Target, a carrier domain-containing protein from Pseudonocardiaceae: MINTDCRAEVHAVVAAMAPSPTAADELAEDTRLVADLAYDSVRLIELSIALERHFGLAALEESQLATVTTVGDVVDLVAALLGETR

Starting minibinder: SNIKLNKFVKLFNKYFRKIRKARDNGESEDDIEDLYDEFDDDVEDLIEELGIDVDDIDFDGLPEEEIYRIRNEGFAPLLMLIIIRQLRREAQ

The site centers on a helical stretch of the target from Ser41 to Arg53, bordered by loop residues such as Asp40 and Leu60 and by helical Glu62 and Leu65. Every structure and binding outcome here is computed rather than measured. Each variant makes one substitution in the binder and is compared with the current lead, the best design so far, which is initially the starting sequence.

What is the expected effect on binding of Phe12→Val, in the binder's first helix?

Result: It is expected to diminish binding greatly. Phe12 rests against the target's Ser41, Ile45, Glu62 and Leu65, whereas the valine variant cannot be placed reliably on the target. A short, branched side chain probably cannot span the surface that the ring covers.

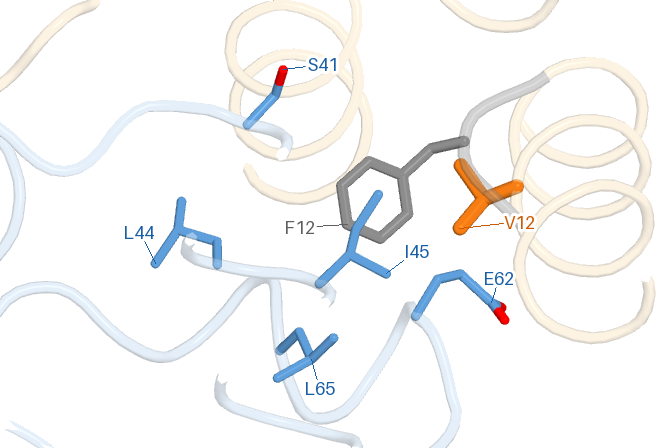
Binder Phe12→Val beside target Ser41, Leu44, Ile45, Glu62 and Leu65, with the old side chain gray, the new one orange and target residues blue. Here and below, any dashes link polar atoms that lie close in one sampled model; the text goes by what most predictions agree on, which may be fewer bonds.

Which way does affinity move with Leu81→Ala, in the fourth helix?

Result: Sharply downward, by prediction. Leu81 lies against the target's Asp40, Ser41 and Leu44, and with alanine no dependable binding arrangement emerges. Trimming leucine to a methyl group likely leaves a gap beside the target's greasy Leu44.

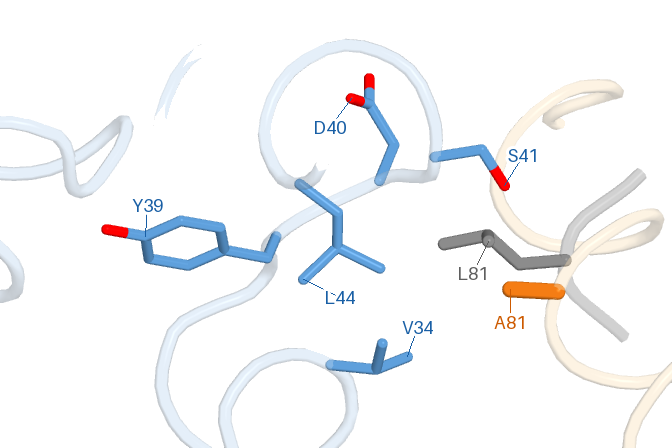
Binder Leu81→Ala with target Val34, Tyr39, Asp40, Ser41 and Leu44.

Does Phe12→Leu give better affinity than the current lead has?

Result: No, far poorer predicted affinity. The modelled complex again becomes uncertain, with nothing dependable replacing the ring's contacts around target Ile45 and Leu65. Leucine is hydrophobic and longer than valine, so the position seems to need the breadth or flatness of a ring as well.

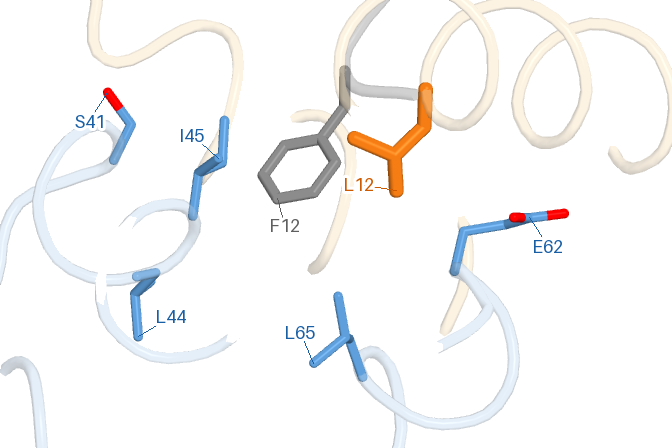
Binder Phe12→Leu with target Ser41, Leu44, Ile45, Glu62 and Leu65.

Will the target be bound less tightly after Phe12→Tyr?

Result: Yes, less tightly in the model, though the drop is smaller than with valine or leucine. Tyrosine keeps target Ile45, reaches Leu44 and Ala66 and hydrogen-bonds to Ser48, but leaves Ser41, Glu62 and Leu65. Binder Asn13 and Arg20 also lose their hydrogen bonds to the target's backbone. Accommodating the hydroxyl may pull the ring and its neighbors out of place.

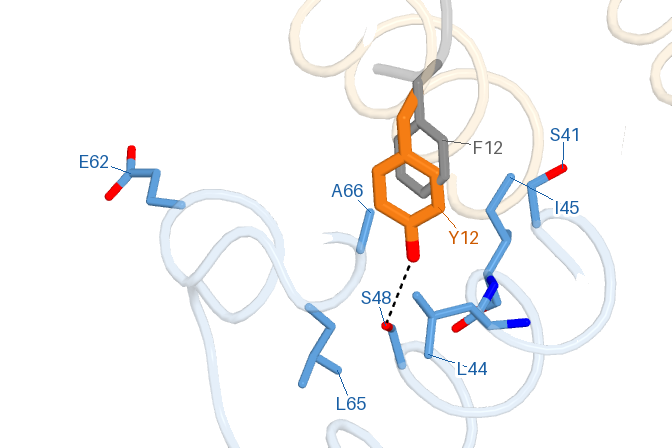
Binder Phe12→Tyr with target Ser41, Leu44, Ile45, Ser48, Glu62, Leu65 and Ala66.

How is Phe16→Asn, one helical turn further along, expected to affect binding?

Result: It is expected to weaken binding greatly. Phe16 covers the target's Ile45, Ser48, Leu60 and Glu61, while asparagine only grazes the first three. Binder Asn13 loses its backbone hydrogen bond, and binder Ile19 leaves target Ile49. A small polar amide is probably a poor partner for this largely nonpolar patch.

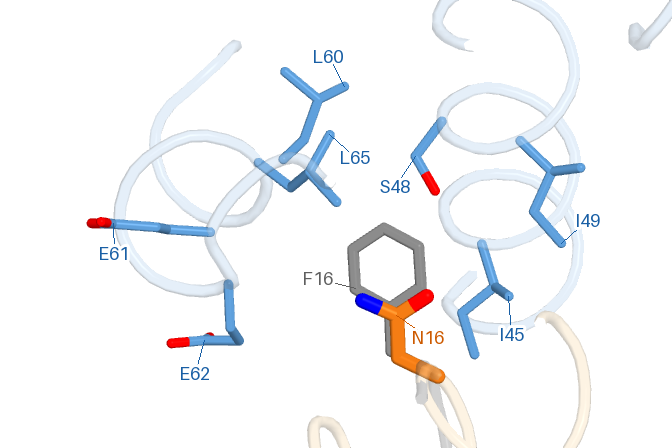
Binder Phe16→Asn with target Ile45, Ser48, Ile49, Leu60, Glu61, Glu62 and Leu65.

In which direction does Asn13→Lys, also in the first helix, move affinity?

Result: Downward, according to the prediction. Asn13 hydrogen-bonds to the backbone of target Glu62. Lysine merely leans on that residue and forms no salt bridge, despite the opposite charges. The short amide appears to supply a well-placed bond that a long, flexible amine does not reproduce.

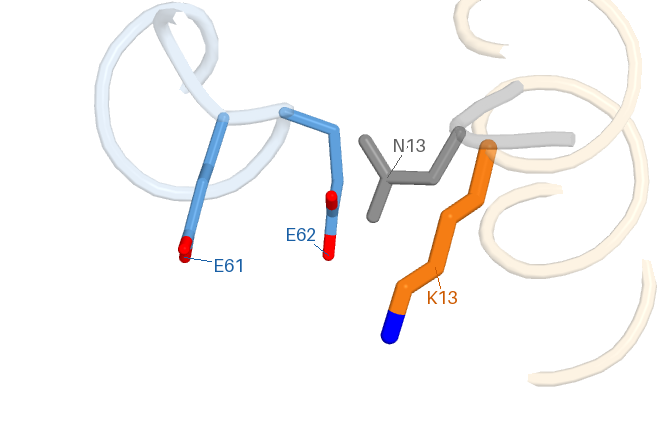
Binder Asn13→Lys with target Glu61 and Glu62.

Does Phe16→Tyr improve on the current lead's affinity?

Result: No, the computed affinity is poorer. The ring trades target Leu60 and Glu61 for Ile49 and Glu52, and hydrogen-bonds to Ser48 and Glu52. The binder shifts on the target, with its Phe12 leaving target Ser41, its Ile19 leaving target Ile45, and its Asn13 losing the backbone bond. The new hydrogen bonds apparently do not repay that disturbance.

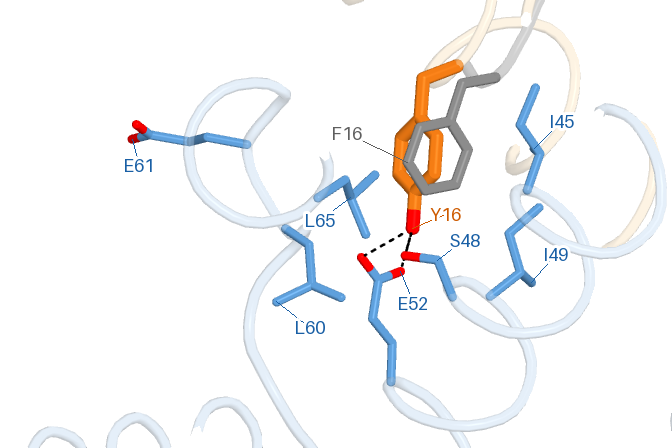
Binder Phe16→Tyr with target Ile45, Ser48, Ile49, Glu52, Leu60, Glu61 and Leu65.

Will Arg20→Tyr, later in the first helix, loosen the hold on the target?

Result: No, the predicted hold is about equally tight. Arg20 touches target Ile49 and Ala59, forms a salt bridge with Glu52 and hydrogen-bonds to the Leu60 backbone. Tyrosine keeps only nonbonded contact with Ile49 and Glu52. Binder Asn13 gains a bond to the target's Glu61 backbone and binder Phe12 changes partners, which may compensate. The lead keeps Arg20.

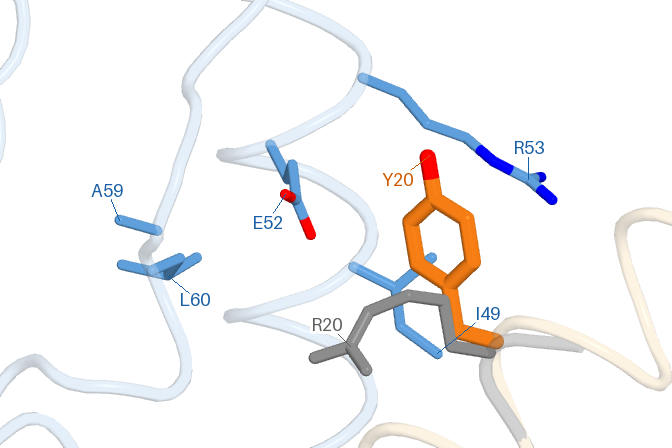
Binder Arg20→Tyr with target Ile49, Glu52, Arg53, Ala59 and Leu60.

What effect is expected from Pro63→Ala, in a binder loop?

Result: Essentially no effect on binding is expected. Proline touches target Ala35, while alanine makes no lasting contact, and binder Arg85 gains a hydrogen bond to the backbone of target Val68. The proline contact seems peripheral or easily offset. The lead is unchanged.

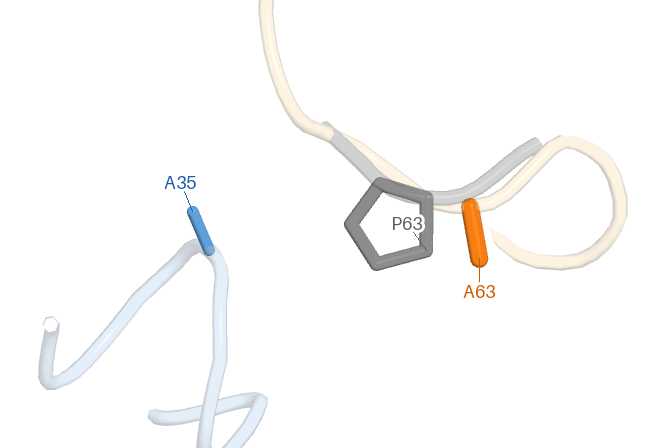
Binder Pro63→Ala with target Ala35.

Where does affinity go with Phe39→Gln, in the binder's second helix?

Result: Steeply downward, as modelled. Phe39 sits against the target's Ser41 and Ile45, and the glutamine variant finds no convincing position on the target. A flexible polar side chain probably covers Ile45 poorly, and it may also give less support to the binder's own helix packing.

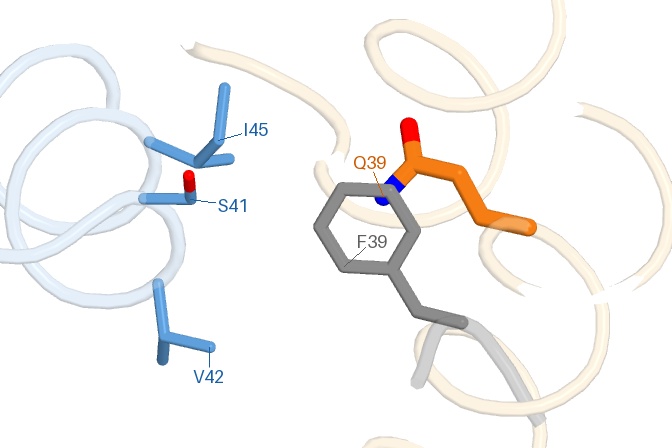
Binder Phe39→Gln with target Ser41, Val42 and Ile45.

Does Arg88→Phe, near the end of the fourth helix, give better affinity than the current lead?

Result: No, the predicted affinity is much poorer. Arg88 forms a salt bridge with target Glu62. Phenylalanine settles against target Thr67 instead, and binder Phe16 loses touch with target Glu61. A neutral ring cannot balance the glutamate's charge, which plausibly accounts for the loss.

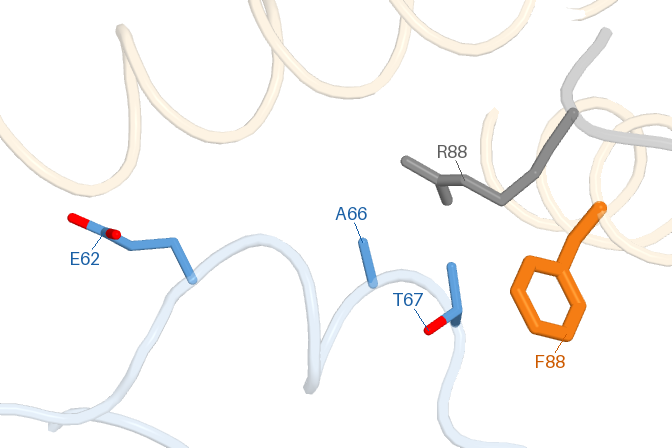
Binder Arg88→Phe with target Glu62, Ala66 and Thr67.

Will the target be held less tightly after Arg88→Leu?

Result: Yes, far less tightly by prediction. Leucine also gives up the salt bridge to target Glu62, and the binder's placement becomes unreliable. With aromatic and aliphatic replacements both faring badly, the likeliest requirement is arginine's positive charge and reach.

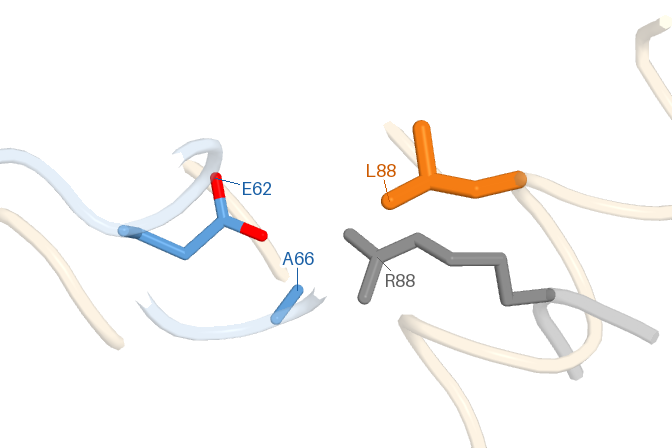
Binder Arg88→Leu with target Glu62 and Ala66.

What is Ile84→Met, one turn earlier in that helix, expected to do to binding?

Result: It is expected to enhance binding. Isoleucine only brushes target Glu62, whereas methionine lies against it, and binder Phe16 gains contact with target Ile49. The longer, unbranched side chain can probably reach the nonpolar stem of the glutamate while leaving its charged tip available to binder Arg88. This variant becomes the current lead.

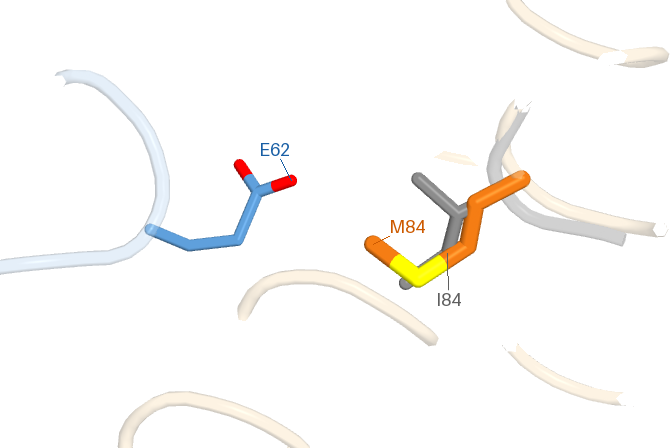
Binder Ile84→Met with target Glu62.

Which way does affinity move when Phe16→Leu is added to the Met84 lead?

Result: Upward, in the prediction. Phenylalanine here spreads over target Ile45, Ser48, Ile49, Leu60 and Glu61, while leucine engages just the isoleucines. Binder Phe12 gains target Leu44 and binder Tyr36 gains target Ile45, although binder Arg88 leaves target Ala66. Leucine stays nonpolar, unlike asparagine, and is more compact than either ring, which may let its neighbors settle closer. The current lead now carries Leu16 and Met84.

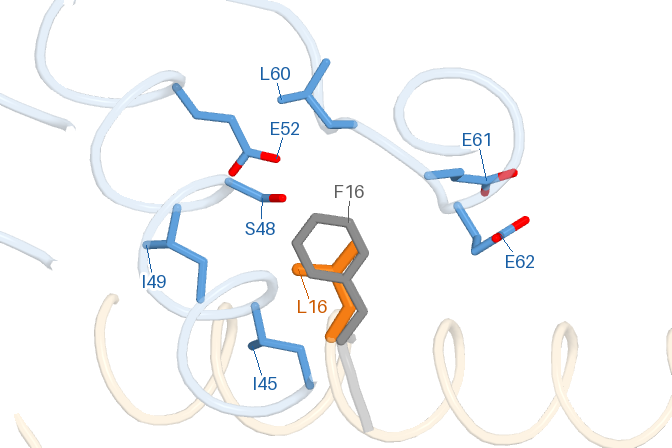
Binder Phe16→Leu with target Ile45, Ser48, Ile49, Glu52, Leu60, Glu61 and Glu62.

Does Asp24→Asn, at the end of the first helix, give better affinity than this lead has?

Result: No, about equal computed affinity. Aspartate's salt bridge with target Arg53 gives way to a glancing contact, and binder Asn13 picks up target Glu61. A charge pair at the edge of the site may be worth little because water competes for both partners. The lead retains Asp24.

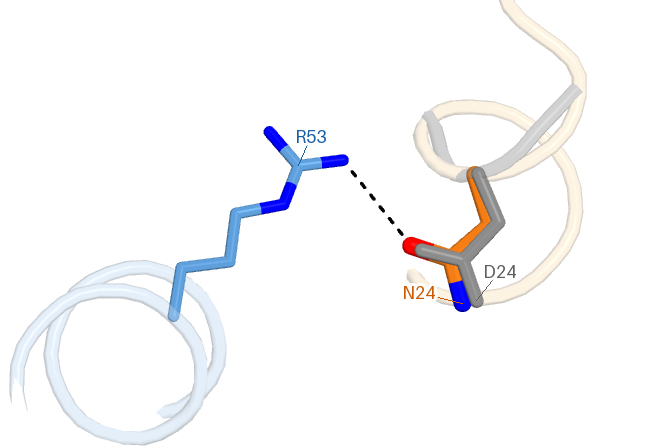
Binder Asp24→Asn with target Arg53.

Will binding be looser after Arg17→Lys, in the middle of the first helix?

Result: No, it is predicted to be about as tight. Arginine only skims target Glu61 and lysine has no persistent partner, while binder Arg88 regains target Ala66. The substitution preserves the charge at a position that seems to contribute little. It is not carried forward.

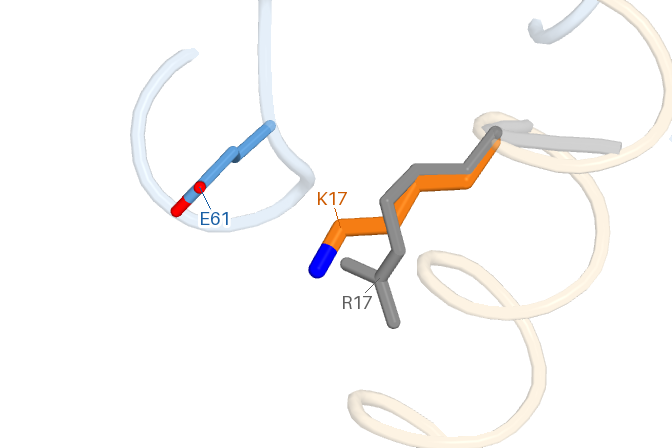
Binder Arg17→Lys with target Glu61.

What is the expected effect of Leu78→Glu, early in the fourth helix?

Result: Binding is expected to stay about the same. Leucine lightly meets target Val34, Tyr39 and Asp40, while glutamate rests against Asp40. Elsewhere, the backbone of binder Gly61 hydrogen-bonds to target Arg32, and binder Leu62 and Met80 reach target Ala35 and Ser41, respectively. These gains might offset an unfavorable pairing of like charges, but the contacts do not settle the matter. The lead keeps Leu78.

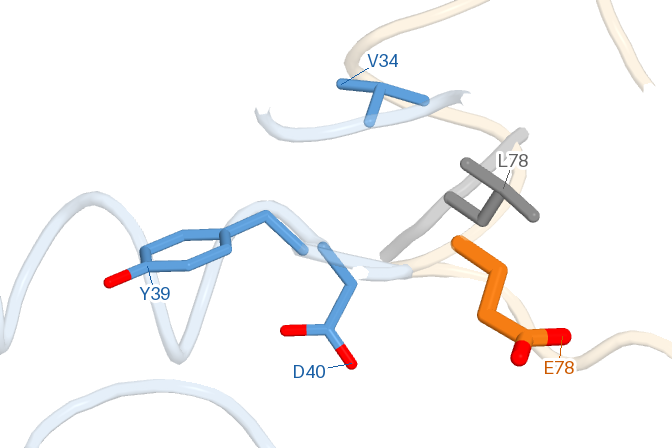
Binder Leu78→Glu with target Val34, Tyr39 and Asp40.

The best design overall carries Ile84→Met and Phe16→Leu. It is predicted to bind far better than the starting design, and its interface is modelled with confidence.

Final sequence: SNIKLNKFVKLFNKYLRKIRKARDNGESEDDIEDLYDEFDDDVEDLIEELGIDVDDIDFDGLPEEEIYRIRNEGFAPLLMLIIMRQLRREAQ

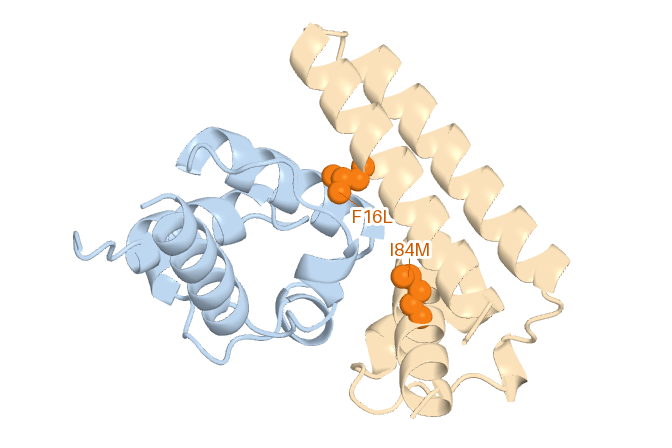
The whole final complex, with the target pale blue, the binder pale orange and the side chains that differ from the start shown as orange spheres.

The predictions favor a binder that gives close, nonpolar cover to the target's Leu44, Ile45, Ile49 and Leu65. On the binder, that means phenylalanine at 12, the compact leucine at 16, phenylalanine rather than glutamine at 39, and leucine rather than alanine at 81. Binder Ile19, Tyr36 and Pro77 also line the interface, though their importance is untested.

The target's Glu62 is the other focus. The predictions favor asparagine at binder position 13 to bond with its backbone, methionine at 84 to lie along it, and arginine at 88 to pair with its charge. Binder positions 17, 20, 24, 63 and 78 each tolerate the one replacement tried, so the salt bridges to target Glu52 and Arg53 appear less important than the one to Glu62.

The changes to avoid, on these predictions, are shrinking binder residue 12 or 81, putting a polar amide at 16 or 39, lengthening 13 to lysine, and making 88 hydrophobic. Tyrosine at 12 or 16 is also disfavored: it adds hydrogen bonds but appears to disturb the fit of the residues around it.